Biochemist: The target is a NADAR domain-containing protein from Bacillales: MAPGFPIFIGDIKIRTSEALYQACRFPHLPDVQRAIIREASPMTAKMKSKPHCRHSRADWDDVRIKIMRWCLRIKLFQNWTTFAVELERTEDFPIVEESHKDSFWGAIPDEDNHLYGTNALGRLLMELREEARNIHEESVVINTPNLEQFLLFGEPIPRITCRLKQQPSVVKSKSEKSDIEQIFLFEE

The starting binder is a nanobody: QVQLVESGGGLVQTGDSLRLSCAASGRTFSDYSMGWFRQAPGKERELVAAISRSGGLTYYADFAKGRFTISRDNAKNMLYLRMSSLKPEDTAVYYCAAVRSRILTGSSRMFDYWGQGTQVTVSS

Structure prediction before any mutation:
Amino acid sequence: MAPGFPIFIGDIKIRTSEALYQACRFPHLPDVQRAIIREASPMTAKMKSKPHCRHSRADWDDVRIKIMRWCLRIKLFQNWTTFAVELERTEDFPIVEESHKDSFWGAIPDEDNHLYGTNALGRLLMELREEARNIHEESVVINTPNLEQFLLFGEPIPRITCRLKQQPSVVKSKSEKSDIEQIFLFEE
Amino acid sequence: QVQLVESGGGLVQTGDSLRLSCAASGRTFSDYSMGWFRQAPGKERELVAAISRSGGLTYYADFAKGRFTISRDNAKNMLYLRMSSLKPEDTAVYYCAAVRSRILTGSSRMFDYWGQGTQVTVSS
Repeated sequence: MAPGFPIFIGDIKIRTSEALYQACRFPHLPDVQRAIIREASPMTAKMKSKPHCRHSRADWDDVRIKIMRWCLRIKLFQNWTTFAVELERTEDFPIVEESHKDSFWGAIPDEDNHLYGTNALGRLLMELREEARNIHEESVVINTPNLEQFLLFGEPIPRITCRLKQQPSVVKSKSEKSDIEQIFLFEE
Repeated sequence: QVQLVESGGGLVQTGDSLRLSCAASGRTFSDYSMGWFRQAPGKERELVAAISRSGGLTYYADFAKGRFTISRDNAKNMLYLRMSSLKPEDTAVYYCAAVRSRILTGSSRMFDYWGQGTQVTVSS
């Protein structure tokens, strides 16, 4: 996934929503969280999480959609002038993520080219697309999920306030598009 | 950095079948989701079908379902559209389009690279 949608929890910069999502597995293991957050790409953040998966918070499977939704909302509202535009480029079409192995977050073709899987990421992105269209306020408050032990580096994660119209532009002008090989709508 | 060239268009009769091809050159073809779009005179460009990087996911416009089949051959860097039971209203310029993404969507705004198009004309 190309970087370009960083997020902040207080003063902590997190380069990808995937890194925040994976760190939320381990509220009781600050050193594991630091190793994950240190990574610049979603792929390496996921790789740093894998050795510790048996130590995930006990309710992970019950709460991971809630946590992913929260991470994606932060990404959207802290990157309003860029990510909301990318989301609107999908118009009203279905958003489907193709995956080789993950039938929950994406969709997997079977031997007969029929899709199966929940496509939970595509569904969350369609939710966010609708949320973005209905936002008319100048700021948004993102409450934390109602979860026990929702910690980052040992500290409770605060609610986040985002000012939508005054965010700095992080994207260069479209005149630099000549070398654009890839426009990622979403993190990989 | 991918270049797309369509071929296979032409004049056909109502009820005929036709296969469009799109040859891709440049960067690795298998990194791109692909689509076929069409534009009739005086109308806006519209989705015909889209296909994921692996070919495992497809999406069709309602008018294409049951009559058209999108497919790809990543070894040959080719995208195809097999059209059957053609009607005069299928008359249009057909365009091949590409975007480097694992996300499949039918929105023309998502596609960055476009061919020059091939004309399909279906007479009564």

What is the site like?

Structural biologist: It centres on the target's stretch from Glu88 to His100, which mixes charged and hydrophobic side chains, with Asn113, Leu115 and the C-terminal tail nearby. Numbering is sequential along each chain. Every structure and binding effect here is computed rather than measured.

Biochemist: Does lysine in place of the binder's Arg53, in CDR2, raise binding?

Structural biologist: It doesn't; predicted binding is flat. The swap keeps the positive charge, and neither version docks convincingly, so the starting design remains the running best.

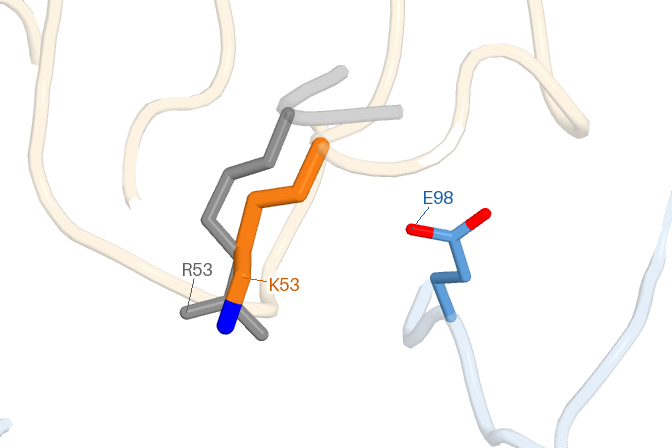
Lysine in place of Arg53 near target Glu98, with the old side chain gray, the new orange and target residues blue. Only one of the repeated predictions is pictured each time, with dashes for its possible hydrogen bonds; some don't hold up in repeat predictions, and the text doesn't count them.

Biochemist: How is binding affected by lysines in place of Ser52 and Ser54?

Structural biologist: Negatively, in the prediction. Two small CDR2 hydroxyls give way to long cationic chains, but there is no reliable geometry to explain the loss.

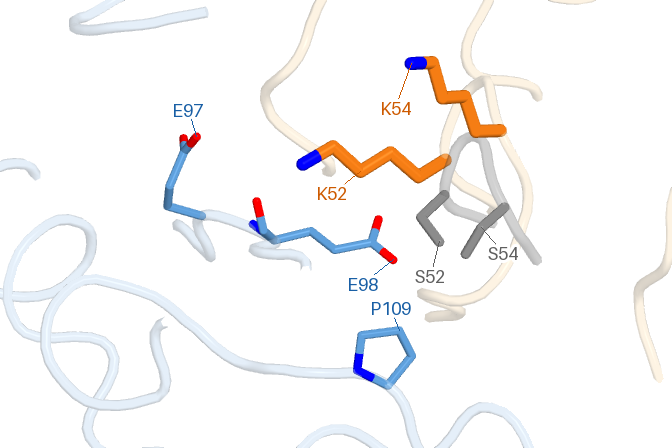
Lysines in place of Ser52 and Ser54, near target Glu97, Glu98 and Pro109.

Biochemist: Does the design with phenylalanine in place of Gly56 outperform the running best?

Structural biologist: No, predicted performance is on par. Adding a ring to CDR2 leaves the docking uncertain, and the glycine stays.

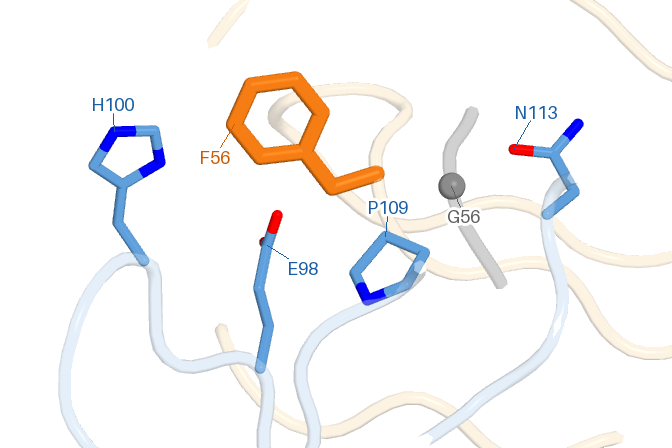
Phenylalanine in place of Gly56, near target Glu98, His100, Pro109 and Asn113.

Biochemist: Does glutamate in place of Ser107, in CDR3, disrupt association?

Structural biologist: Yes, modelled association suffers. The swap adds negative charge, though with neither design settling on the target, the cause is unclear.

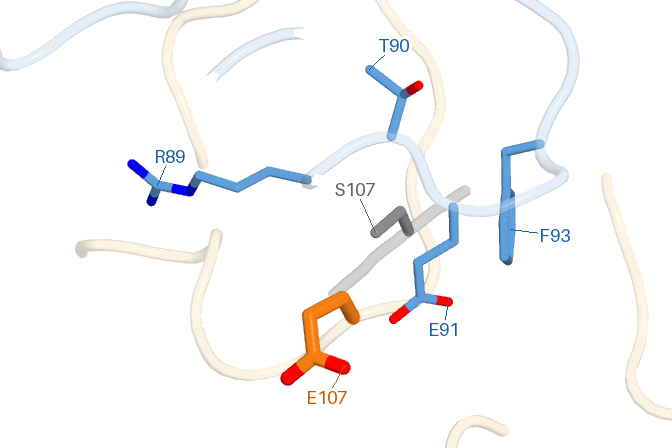
Glutamate in place of Ser107, near target Arg89, Thr90, Glu91 and Phe93.

Biochemist: Is the binder tighter or looser with valine in place of Gly106?

Structural biologist: Looser, as predicted. Valine restricts a backbone more than glycine does, but no dependable contacts show whether that matters in CDR3.

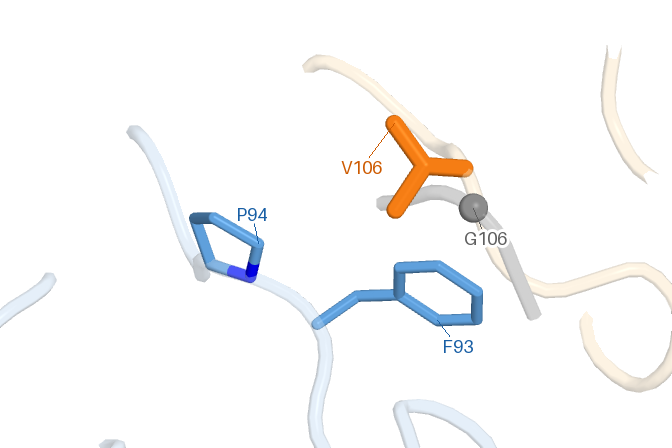
Valine in place of Gly106, near target Phe93 and Pro94.

Biochemist: With isoleucine in place of Leu57, would the complex be more or less stable?

Structural biologist: More stable, by prediction, making this the running best. The binder now takes a definite position, with CDR2's Ile57 against target Val96, Glu98 and Leu115. Branching closer to the backbone may suit that largely hydrophobic patch.

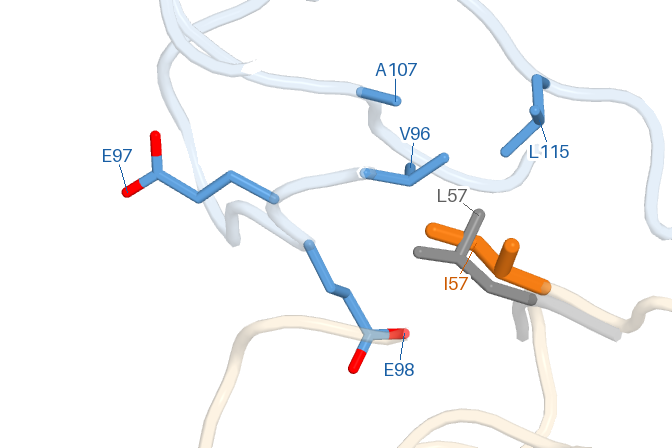
Isoleucine in place of Leu57, near target Val96, Glu98 and Leu115.

Biochemist: Does phenylalanine in place of Leu104 raise binding?

Structural biologist: It doesn't; it lowers predicted binding. Leu104, in CDR3, shares a backbone-to-backbone hydrogen bond with target Val96. With the bulkier ring, the binder can no longer be placed reliably.

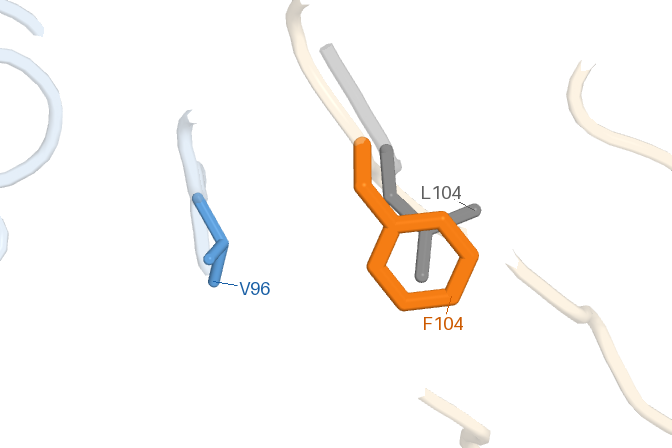
Phenylalanine in place of Leu104, near target Val96.

Biochemist: How is binding affected by valine in place of Thr105?

Structural biologist: Positively, in the model, and the swap is kept. The CDR3 threonine hydrogen-bonds to the backbone of target Pro94, whereas valine rests against target Thr90 and Ile95. A methyl replaces a hydroxyl, suggesting that nonpolar packing is worth more here than that bond.

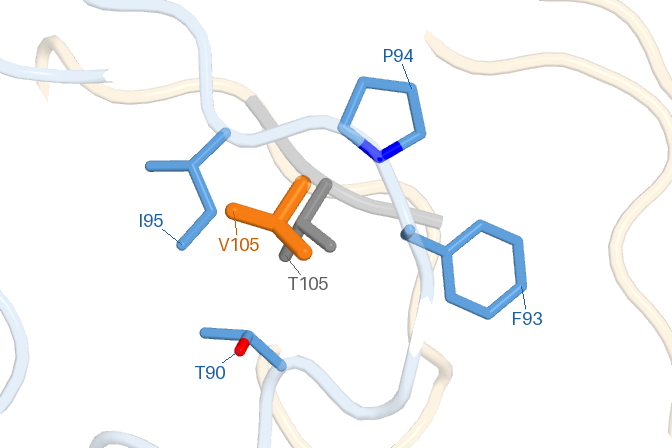
Valine in place of Thr105, near target Thr90, Pro94 and Ile95.

Biochemist: With Val105 present, does phenylalanine in place of Leu104 outperform the running best?

Structural biologist: No, it is predicted to underperform badly. The backbone bond to target Val96 survives and the ring adds packing there, so the contacts don't explain the drop.

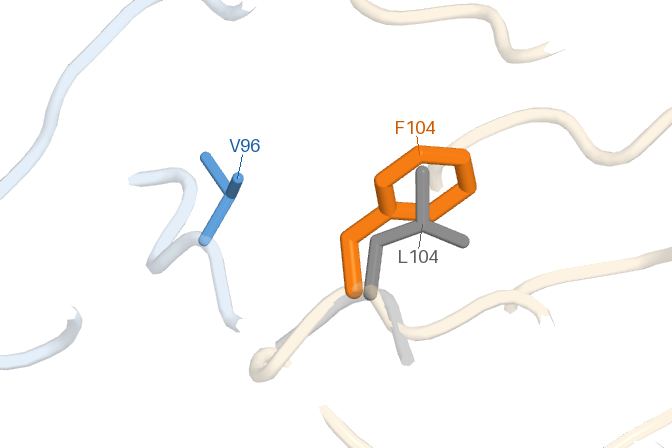
Phenylalanine in place of Leu104, beside target Val96.

Biochemist: Does putting leucine back in place of Ile57 disrupt association?

Structural biologist: Yes, severely, in the prediction. Isoleucine nestles among target Val96, Glu98, Pro109 and Leu115, while leucine leaves the docking unresolved. Since they are isomers, shape probably makes the difference.

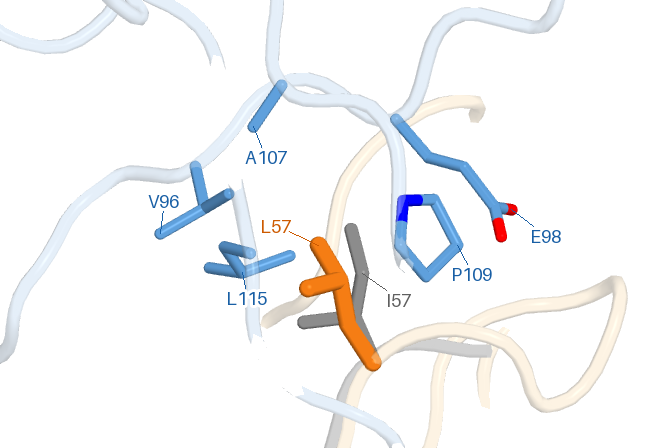
Leucine in place of Ile57, overlaid on the earlier design's pose near target Val96, Glu98, Pro109 and Leu115.

Biochemist: Is the binder tighter or looser with leucines in place of Arg100 and Ile103, plus phenylalanine in place of Leu104?

Structural biologist: Far looser, as modelled. Binder position 100 loses its faint contact with the target's tail. Position 103 trades target Val96 and Phe186 for Ile95 and Leu125, keeping Glu97, and 104 retains its backbone bond. Binder Met110 gains a backbone hydrogen bond to target Arg89, but binder Ser52 and Arg53 lose target Glu98, and binder Tyr59 loses target Pro94. No single swap can take the blame.

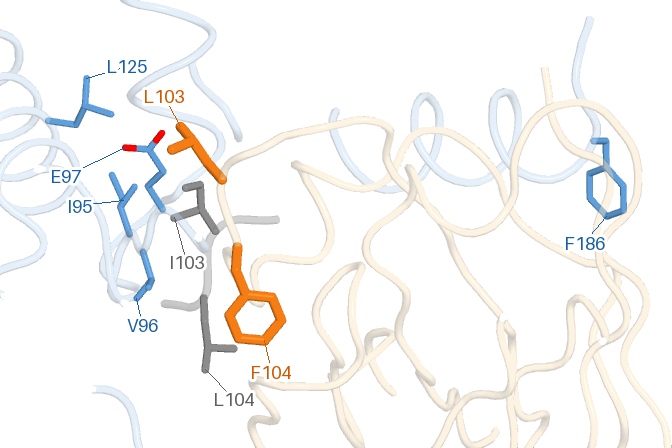
Leucine in place of Ile103 and phenylalanine in place of Leu104, near target Ile95, Val96, Glu97 and Leu125.

Biochemist: If valine went in place of Gly106 now, would the complex be more or less stable?

Structural biologist: Much less stable, by prediction. Glycine only grazes target Phe93, and with valine no clear binding arrangement emerges. Perhaps the loop, as it sits in this design, cannot accommodate a side chain.

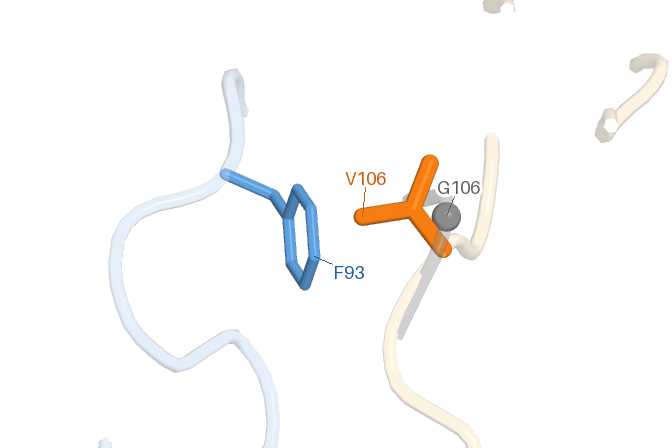
Valine in place of Gly106, beside target Phe93.

Biochemist: Do tyrosine in place of Ile57 and leucine in place of Ile103 raise binding?

Structural biologist: They do, in the prediction, and both carry forward. Tyr57 keeps target Val96 and Leu115 but gives up Glu98 and Pro109. Leu103 keeps target Glu97 and exchanges Val96 and Phe186 for Ile95. Binder Asp112 also loses its salt bridge to target Arg89. The hydrophobic fit may be better, but these contacts don't readily explain the gain.

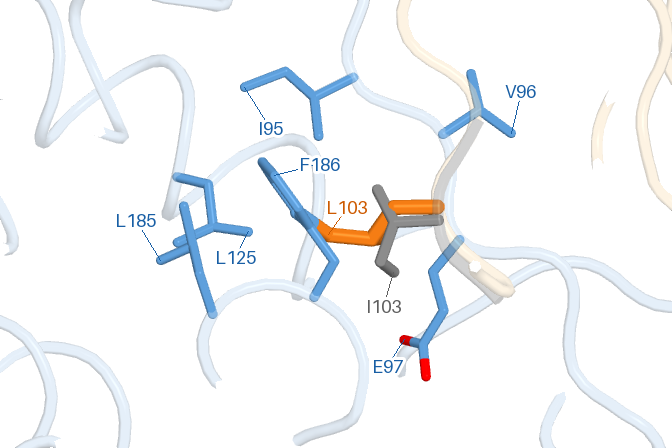
Leucine in place of Ile103, near target Ile95, Val96, Glu97 and Phe186.

Biochemist: How is binding affected by leucine in place of Arg100 with phenylalanine in place of Leu104?

Structural biologist: Negatively, as computed. Leu100 brushes target Gln182, where arginine has no lasting partner, and Phe104 adds packing to its backbone bond with target Val96. Binder Ser52, however, comes away from target Glu98, which may contribute to the loss.

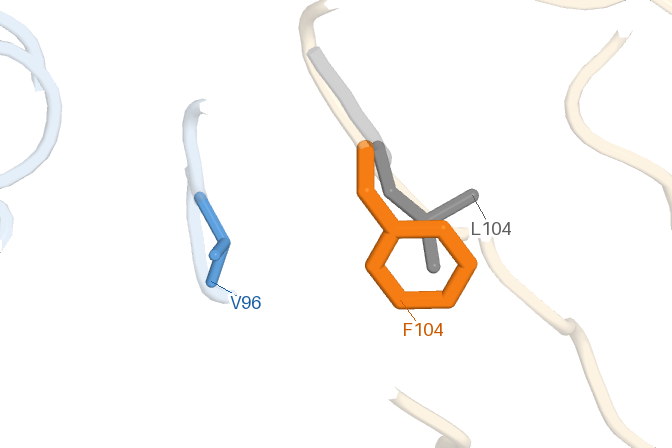
Phenylalanine in place of Leu104, next to target Val96.

Biochemist: Take phenylalanine in place of Leu104, valine in place of Gly106 and arginine in place of Ser108. Does that design outperform the running best?

Structural biologist: Yes, it is predicted to, and all three stay. Phe104 keeps the backbone bond, Val106 presses against target Phe93 where glycine only skims it, and Arg108, like serine, hardly reaches target Glu91. The binder shifts: its Tyr57 and Thr58 gain target Asn113, and its Met110 gains a backbone hydrogen bond to target Arg89. Meanwhile its Leu47 leaves target Phe93, and its Ser52 and Arg53 lose their earlier contacts with target Glu98. The shift may explain why two swaps that hurt alone are tolerated here, but none of the three can be credited separately.

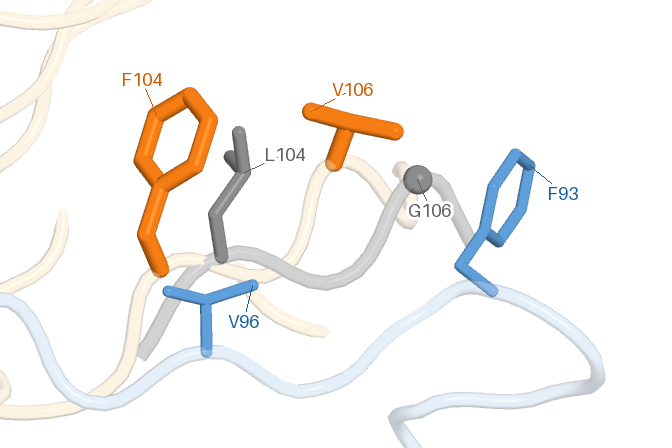
Phenylalanine in place of Leu104 and valine in place of Gly106, near target Phe93 and Val96.

Biochemist: Do histidine in place of Tyr57 and leucine in place of Ser101 disrupt association?

Structural biologist: Yes, predicted association falls sharply, and the docking becomes uncertain. Tyr57 lies against target Asn113 and Leu115, while Ser101 scarcely meets target Leu185. A smaller, more polar ring might pack poorly, though the leucine could also be responsible.

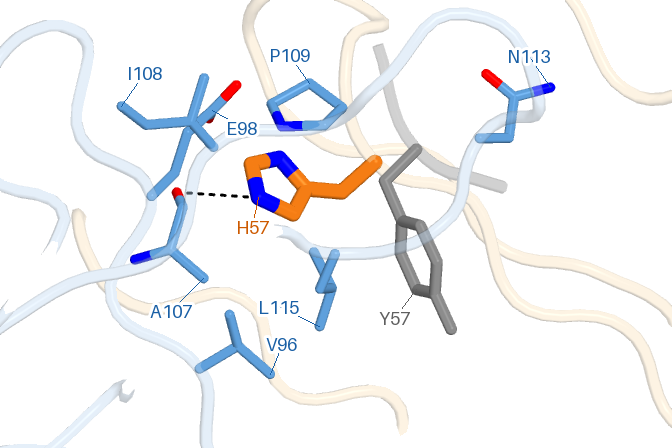
Histidine in place of Tyr57, near target Val96, Asn113 and Leu115.

Biochemist: Is the binder tighter or looser with threonine in place of Tyr57 and valines in place of Thr58 and Arg100?

Structural biologist: Looser, in the model. Thr57 keeps target Leu115 and hydrogen-bonds to Glu98, but loses Asn113. Val58 touches that asparagine without threonine's hydrogen bonds. Binder position 100 moves from target Phe184 to Gln182, and binder Leu103 loses target Phe186. The new bonds apparently don't repay those losses.

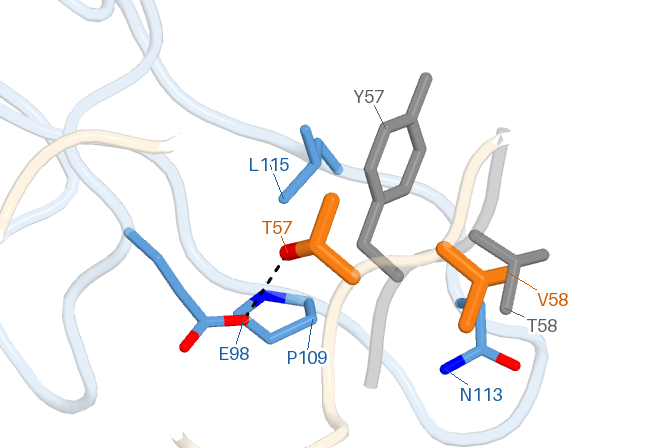
Threonine in place of Tyr57 and valine in place of Thr58, near target Glu98, Asn113 and Leu115.

Biochemist: With threonine in place of Ser54 and arginine in place of Ser107, would the complex be more or less stable?

Structural biologist: Far less stable, by prediction, with no trustworthy placement. Ser54 hydrogen-bonds to target Glu98. Ser107 tucks against target Thr90, Glu91 and Phe93, bonding to Glu91 and the backbone of Arg89. A larger side chain could crowd either spot.

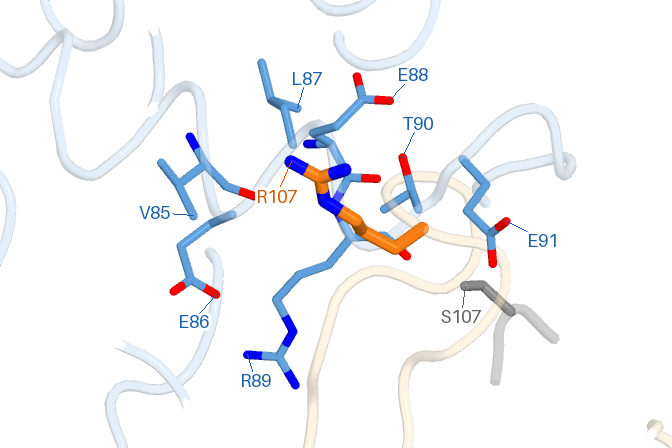
Arginine in place of Ser107, overlaid on the earlier design's pose near target Arg89, Thr90 and Glu91.

Biochemist: Which design comes out best overall?

Structural biologist: The one carrying Tyr57, Leu103, Phe104, Val105, Val106 and Arg108, predicted to bind far better than the start, with a confidently modelled interface: QVQLVESGGGLVQTGDSLRLSCAASGRTFSDYSMGWFRQAPGKERELVAAISRSGGYTYYADFAKGRFTISRDNAKNMLYLRMSSLKPEDTAVYYCAAVRSRLFVVSRRMFDYWGQGTQVTVSS

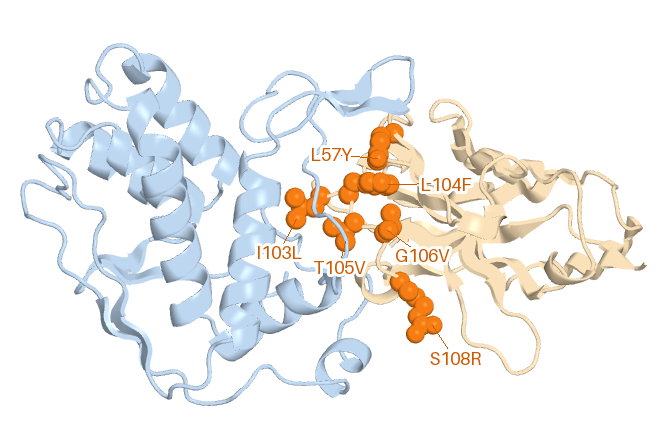
The whole final complex, with the target pale blue, the binder pale orange and side chains that differ from the start as orange spheres.

Biochemist: So what does this target want from a binder?

Structural biologist: The predictions favor a hydrophobic CDR3 core: Leu103 against target Ile95, Leu125 and Phe186, Val105 against target Thr90 and Ile95, and a backbone bond from position 104 to target Val96. Polar contacts surround it, with binder Arg102 and Asp112 forming salt bridges to target Glu97 and Arg89 respectively, and the binder's small Ser107 bonding to target Glu91.

In CDR2, they favor isoleucine or tyrosine at 57 against target Leu115, serines at 52 and 54 for target Glu98, and threonine at 58 for target Asn113. They disfavor leucine at 57 and designs with long, charged side chains at 52, 54 or 107. Phe104 and Val106 are best avoided separately, being favored only together and alongside Arg108.